Q: What is the target, and what is its site like?

A: It is an oxo-4-hydroxy-4-carboxy-5-ureidoimidazoline decarboxylase domain-containing protein from Calocera. The site is mostly helical, with nonpolar patches bordered by polar side chains and loops. All structures and binding effects here are model predictions, and experiments might show something different.

Q: The target sequence is: MELVFEPSSTIEDSLPSLHAALVANPPKSHADVIDTFAAIVKTLPWQARTPLLTAHPAIGQKKLSALSATEQRSTETVDPVVQEQLIILNGAYEMKFPGLRYVTWVNGRTKAQVAEEMKGMLEVRTVESIDPSIIVPHTPGSPEWVEELDRGAEATMNIAKDRTNKILANS

The starting 71-residue minibinder is: NSKKKKERRKIAKEILEIVTPLLEELFKKDKDLPDMKEKYEKYMDEYKQGKISIAELVYKLIILLFTFSNN

Predicted starting complex, target first:
């Protein structure tokens, strides 16, 4: 199921607050701009925040870009068992949180360490113990679902800030 | 309401003047972001064609800033 919203009136209503924040605290750097935008995005209805997660590829999926290819070369020597585990874990996650994709700032962690984090969040000890038939989904918009959206959106924005800072520092 | 609509358009333009140089600088410094640049050009063209409002353009560009392609 695809969660697509185009809430133009909601977006238009949020622009004066974003503008006021920019005027009150003029950004001194690209990082300040990103922080100001992130703060405003966090105030948007959850429907307007879901594209932050649905635009990310799932961890473990192949993605072709030159930057991703460089990172994938270092991570694609990862144990094929872990790759398969991540596919299964992503499937379970998406059943538990319909419409969301698992996003976490890897920050030097291995794919095996990410898989352990996902097992913890899914409350399973092993990937083999996952039973899709007993996964209880959280309805989109429910408190538990929105809480996970909040965590993932924050991670997405932090990843983007870190990458922006790194790109602009490499002049 | 005409004054309010004109003020909102002005506000949106001022926000665009902040976000577009940031995005363009990213494209210039990292030629490995072709998907991001392609989306940017698509959204700008949709706005020029009247398919999306200036507020929707601002929103899409802010989301684009946060949604780099990862593996």
């Amino acid at each position: 199921m695809e969660l697509v919203f185009e809430p133009s009136s909601t977006i238009e209503d949020s622009l004066p607050s974003l503008h006021a924040a920019l005027v009150a605290n003029p950004p001194k750097s690209h990082a300040d701009v990103i922080d100001t935008f992130a703060a405003i995005v966090k105030t948007l209805p959850w429907q307007a925040r879901t594209p932050l997660l649905t635009a990310h590829p799932a961890i473990g999926q192949k993605k072709l870009s030159a930057l991703s290819a460089t990172e994938q070369r270092s991570t694609e020597t990862v144990d094929p068992v872990v790759q398969e585990q991540l596919i299964i874990l992503n499937g379970a996650y998406e059943m538990k949180f319909p419409g969301l994709r698992y996003v976490t700032w890897v920050n030097g962690r291995t794919k095996a360490q990410v898989a352990e984090e996902m097992k913890g969040m899914l409350e399973v000890r092993t990937v083999e113990s996952i039973d899709p038939s007993i996964i209880v989904p959280h309805t989109p918009g429910s408190p538990e679902w929105v809480e996970e959206l909040d965590r993932g959106a924050e991670a997405t924005m932090n990843i983007a800030k870190d990458r922006t800072n790194k790109i602009l520092a490499n002049s | 309401n005409s004054k309010k609509k004109k003020e909102r358009r002005k506000i949106a333009k001022e926000i665009l003047e902040i976000v577009t140089p940031l995005l363009e600088e990213l494209f210039k410094k990292d030629k490995d972001l072709p998907d991001m640049k392609e989306k940017y050009e698509k959204y700008m063209d949709e706005y020029k064609q009247g398919k999306i409002s200036i507020a929707e353009l601002v929103y899409k560009l802010i989301i684009l800033l946060f949604t780099f392609s990862n593996n």

What happens when the binder's leucine 26 goes to histidine and tyrosine 59 to methionine?

A: Leu26 rests against target Thr164, Ile167 and Leu168, while Tyr59 touches Ile11 and hydrogen-bonds to the Ala48 backbone. Predicted binding is unchanged, so the start remains the running best. The pose shifts, and Met59 keeps only Ile11. His26 hydrogen-bonds to target His30, perhaps offsetting the lost contacts.

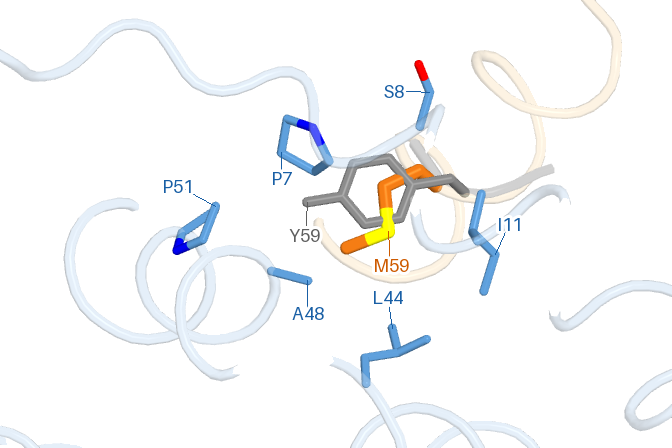
Tyrosine 59 to methionine near target Ile11 and Ala48, with the old side chain gray, the new one orange and target residues blue. Dashes in these pictures mark polar contacts in a single prediction; the text follows the consensus of the predictions, so the two can differ.

Q: What about isoleucine 15 to glutamate with aspartate 32 to asparagine?

A: Ile15 nestles among target Leu15, Leu18, His19 and Phe37; Asp32 has no lasting contact. The candidate shows a large predicted loss and cannot be placed reliably. Burying a charge in that nonpolar patch is the likely cause, though neither substitution is tested alone.

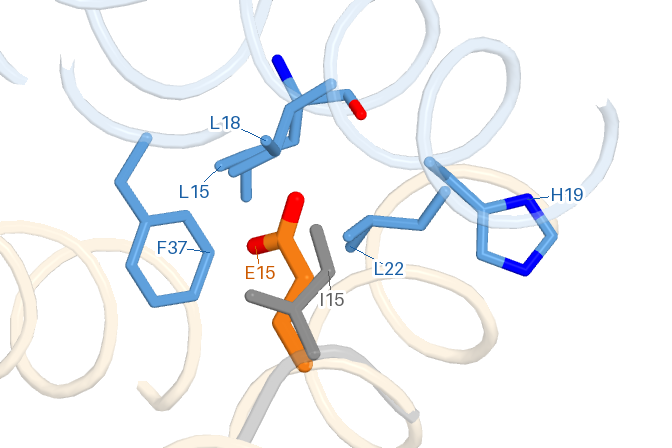
Isoleucine 15 to glutamate, laid onto the earlier pose beside target Leu15, Leu18 and Phe37.

Q: And serine 69 to proline?

A: Ser69, in the binder's tail, grazes target Arg163. Predicted binding is improved, making this the running best. Pro69 holds no steady contact, but binder Ile63 gains target Pro51 and binder Phe66 gains Thr156. Proline restricts the backbone and may set the tail in a useful shape.

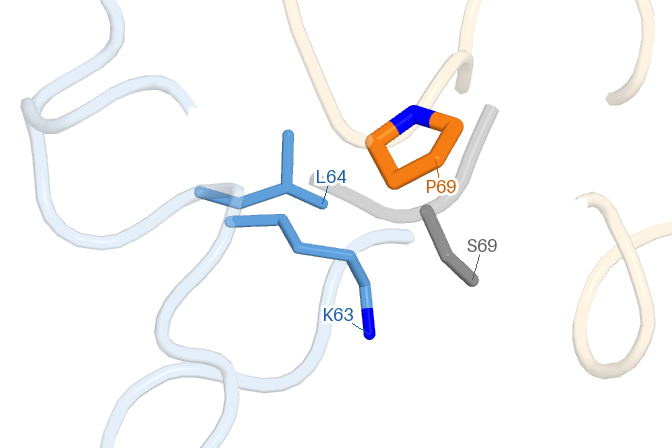
Serine 69 to proline, with target Lys63 and Leu64.

Q: What does asparagine 71 to glutamine do?

A: This terminal residue only brushes target Val106. The substitution is predicted to leave binding about the same and is not kept. Gln71 also skims Lys111 and Arg163, probably too lightly to matter.

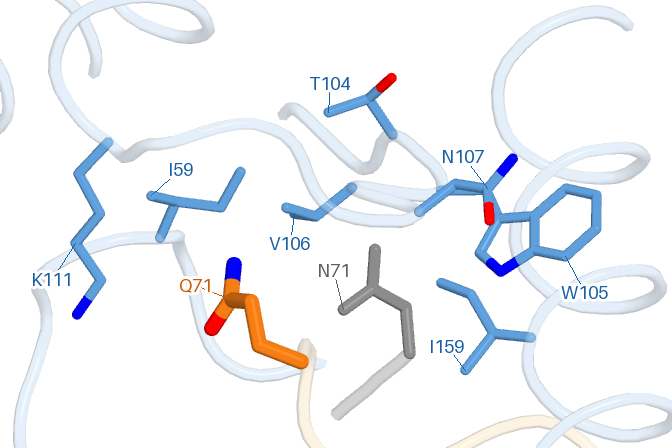
Asparagine 71 to glutamine near target Val106 and Lys111.

Q: How about valine 19 to alanine with phenylalanine 68 to arginine?

A: Val19 touches target Phe37, and Phe68 lies against Ala160 and Arg163. The pair is predicted to weaken binding and is dropped. Ala19 still reaches Phe37, but Arg68 leaves both partners and merely brushes His56, Ile59 and Ile159. Lost nonpolar surface at either position could be responsible.

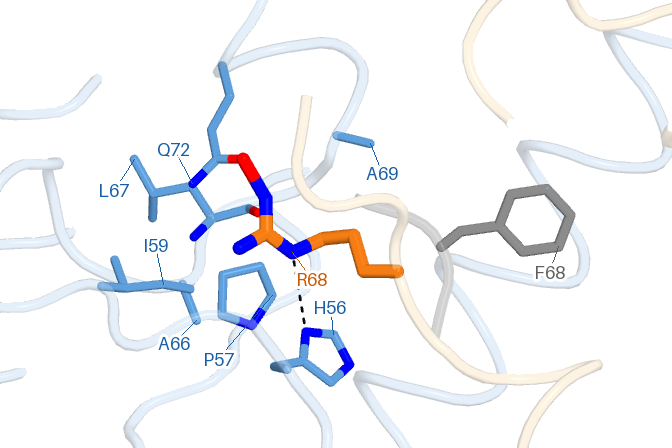
Phenylalanine 68 to arginine near target His56 and Ile59.

Q: Suppose arginine 8 goes to lysine and tyrosine 59 to aspartate?

A: Arg8 touches target Glu12 and forms a salt bridge with Asp13; Tyr59 still meets Ile11 and Ala48. Predicted binding is unchanged, and the running best stands. Lys8 bridges to Glu12 instead, while Asp59 loses the ring's contacts and sits near that same negative charge. The contacts do not explain why this is tolerated.

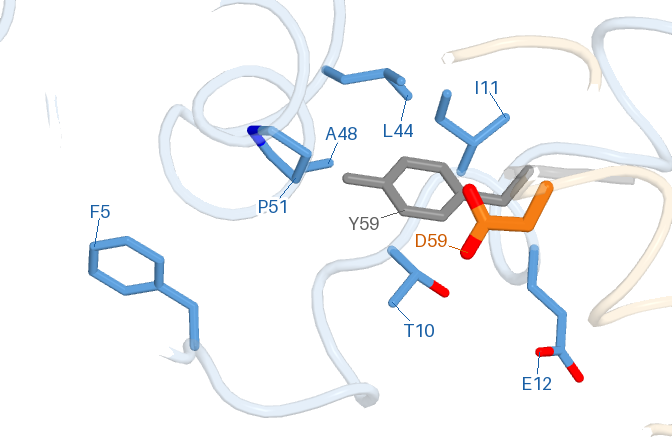
Tyrosine 59 to aspartate near target Ile11, Glu12 and Ala48.

Q: What of glutamate 25 to aspartate with asparagine 70 to glutamine?

A: Glu25 leans on target Leu168, and Asn70 hardly reaches Ile159. Together they give a predicted gain and become the running best. Asp25 hydrogen-bonds to target His30. Gln70 hydrogen-bonds to the backbone of Thr104 and Val106 and fits against Trp105, Val106 and Ile159. Its extra carbon plausibly brings the amide within reach of that loop, though either substitution may contribute.

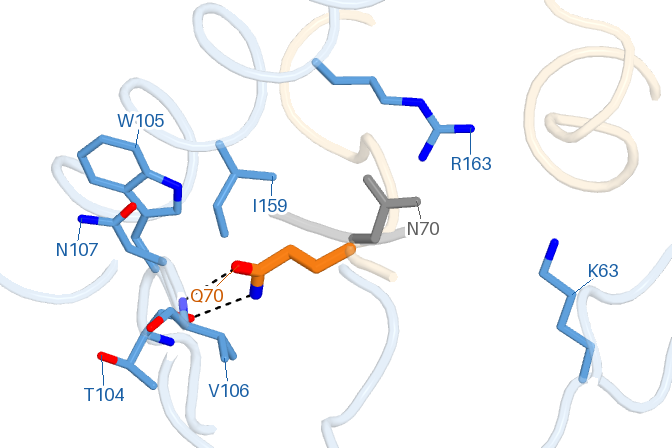
Asparagine 70 to glutamine beside target Thr104, Trp105, Val106 and Ile159.

Q: And proline 69 to alanine?

A: In the running best, the Pro69 backbone hydrogen-bonds to target Arg163. The candidate is a far poorer predicted binder, so proline stays. Ala69 touches Arg163 without that bond, the pose moves, and binder Phe66 loses target Thr156. Since serine also does less well here, proline's rigidity probably matters.

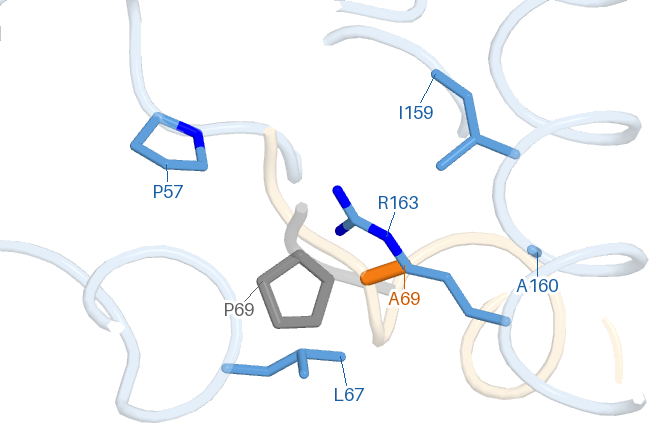
Proline 69 to alanine near target Ile159, Ala160 and Arg163.

Q: What about phenylalanine 68 to leucine?

A: Phe68 contacts target Ala160 and Arg163, and its backbone now hydrogen-bonds to His56. There is no clear predicted gain or loss, and Phe68 is retained. Leu68 preserves all three contacts, suggesting that a bulky nonpolar group suffices without an aromatic ring.

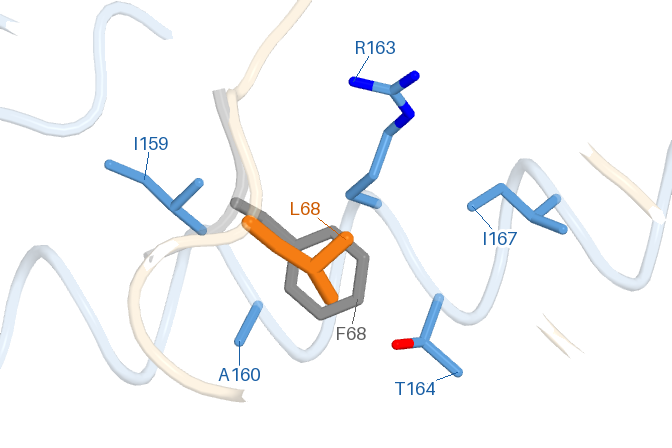
Phenylalanine 68 to leucine beside target Ala160 and Arg163.

Q: How does aspartate 32 to glutamate fare with phenylalanine 66 to leucine?

A: The Asp32 backbone now hydrogen-bonds to target Arg163. Phe66 sits among target Ile34, Phe37, Ala38, Leu52, Thr156, Met157 and Ala160. Predicted binding is reduced, and both are discarded. Glu32 loses its bond, while Leu66 gains Val41 but gives up Thr156 and Ala160. Leucine may underfill the pocket, though Glu32 could share the blame.

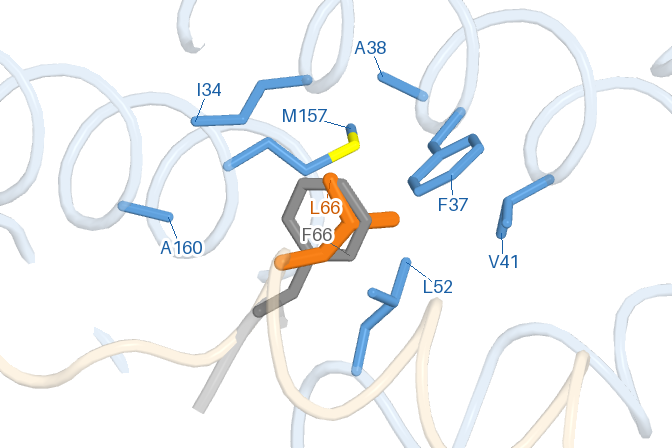
Phenylalanine 66 to leucine among target Ile34, Phe37, Val41 and Leu52.

Q: And tyrosine 59 to tryptophan with phenylalanine 66 to leucine?

A: Tyr59 touches target Pro7 and Ile11 and bonds to the Ala48 backbone; Phe66 fills the same pocket. This pairing is predicted to destabilize the complex and is set aside. Trp59 trades the bond and Pro7 for packing with Val41, Leu44 and Ala48. Leu66 again misses Thr156 and Ala160, and binder Phe68 loses its bond to target His56 in both candidates. That points toward Leu66 without isolating it.

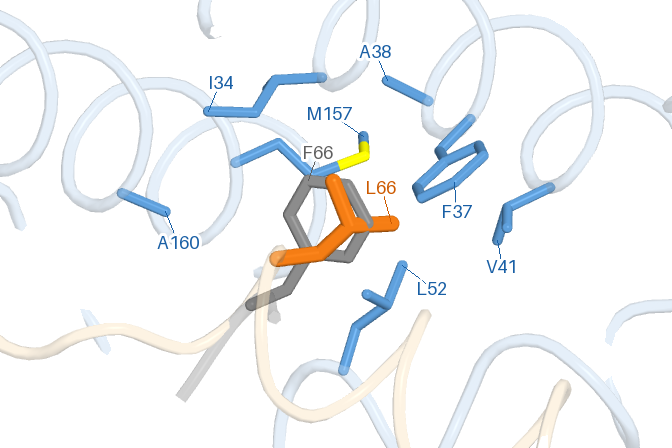
Phenylalanine 66 to leucine, with target Phe37, Leu52, Met157 and Ala160.

Q: What does leucine 22 to tyrosine do?

A: Leu22 rests on target His30 and Val33. Predicted binding holds level, so leucine stays. Tyr22 keeps both, adds Pro27, Lys28 and Ser29, and hydrogen-bonds to the Pro27 backbone. However, binder Ile18 loses target Val33 and binder Leu26 loses His30, which may cancel the benefit.

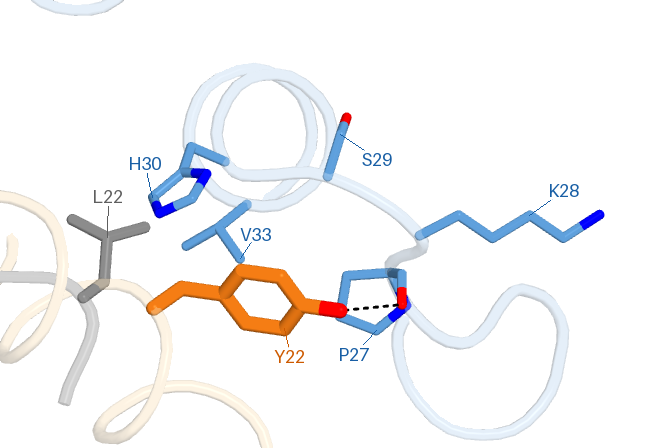
Leucine 22 to tyrosine near target Pro27, His30 and Val33.

Q: How about glutamine 70 to leucine?

A: Gln70 hydrogen-bonds to the backbone of target Thr104 and Val106. The result is a predicted loss, and glutamine remains. Leu70 turns to His56, Ile59 and Val103, bonding to Val106 only through its own backbone. The loop's exposed backbone seems to prefer a polar side chain long enough to reach it.

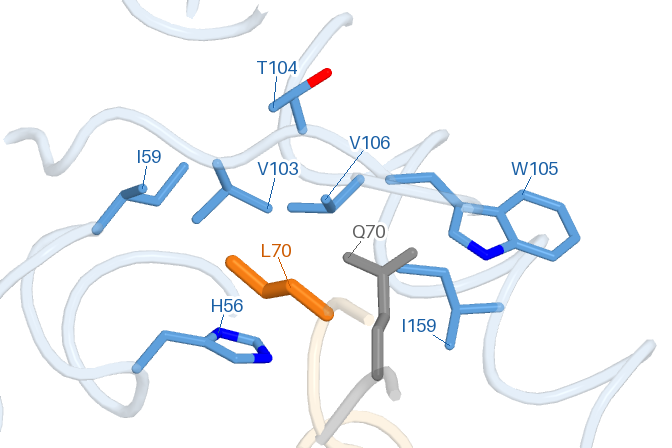
Glutamine 70 to leucine near target His56, Val103, Thr104 and Val106.

Q: And isoleucine 63 to glutamate?

A: Ile63 covers target Pro51 and Leu52. This is a poorer predicted binder and is not carried forward. Glu63 keeps Pro51 and reaches Ala55 but loses Leu52. A carboxylate probably pays for shedding water here, with no positive partner in return.

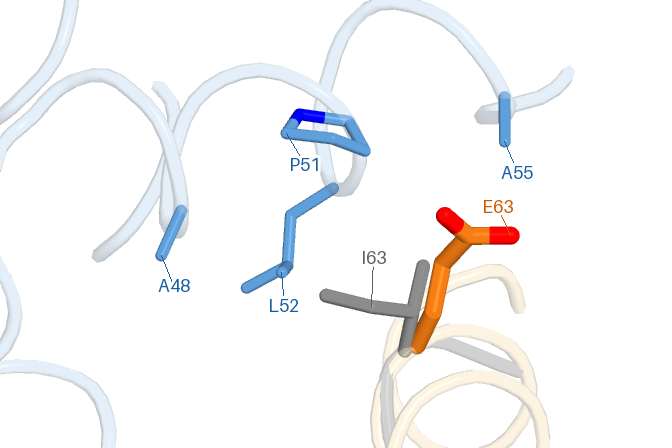
Isoleucine 63 to glutamate beside target Pro51, Leu52 and Ala55.

Q: What about glutamate 38 to threonine?

A: Glu38, on the binder's second helix, has no persistent target contact. Predicted binding is unchanged, as is the running best. Thr38 makes none either, so the position likely contributes little to the interface.

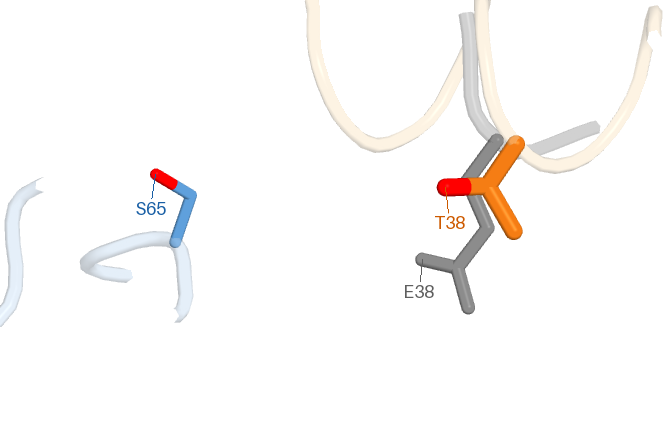
Glutamate 38 to threonine, with target Ser65.

Q: And aspartate 30 to serine?

A: Asp30 forms a salt bridge with target Arg163 and touches Ile167. The substitution is predicted to weaken binding, so aspartate stays. Ser30 keeps Ile167 but not the bridge, and the missing charge is the likely reason.

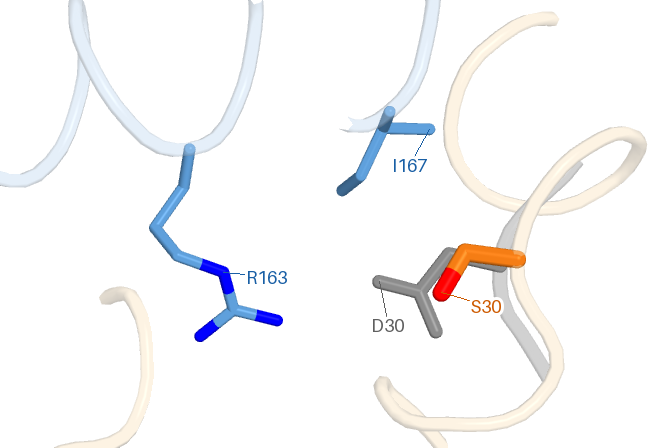
Aspartate 30 to serine beside target Arg163 and Ile167.

Q: Which design is best overall?

A: It combines serine 69 to proline, glutamate 25 to aspartate and asparagine 70 to glutamine, giving a large predicted gain over the start and a confidently modelled interface.

Its sequence is: NSKKKKERRKIAKEILEIVTPLLEDLFKKDKDLPDMKEKYEKYMDEYKQGKISIAELVYKLIILLFTFPQN

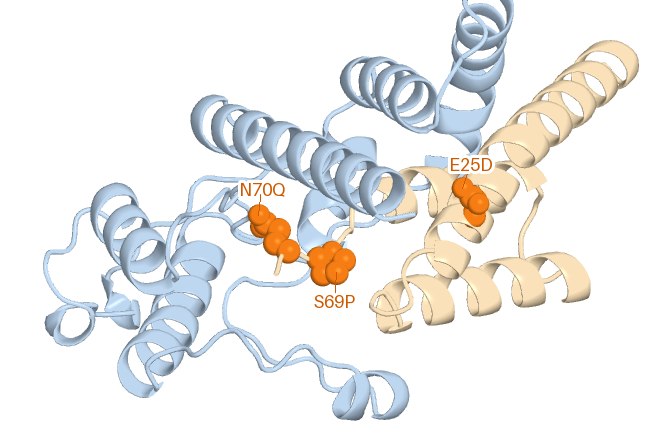
The final complex, with the target pale blue, the binder pale orange and side chains that differ from the start as orange spheres.

Q: What does this target want from a binder?

A: The predictions favor a nonpolar core: binder Ile15 against target Leu15 and Phe37, binder Ile63 over target Pro51 and Leu52, and probably a full aromatic ring at binder position 66. Binder position 68 accepts phenylalanine or leucine.

Around that core, they favor a negative charge at binder position 30 for target Arg163, a rigid proline at 69, and glutamine at 70 for the backbone of target Thr104 and Val106. Binder Asp25, bonded to target His30, may also help. Binder positions 22, 38, 59 and 71 appear more tolerant. The predictions argue against placing charges on the nonpolar patches, shrinking Phe66, loosening the tail or removing its hydrogen-bonding amide.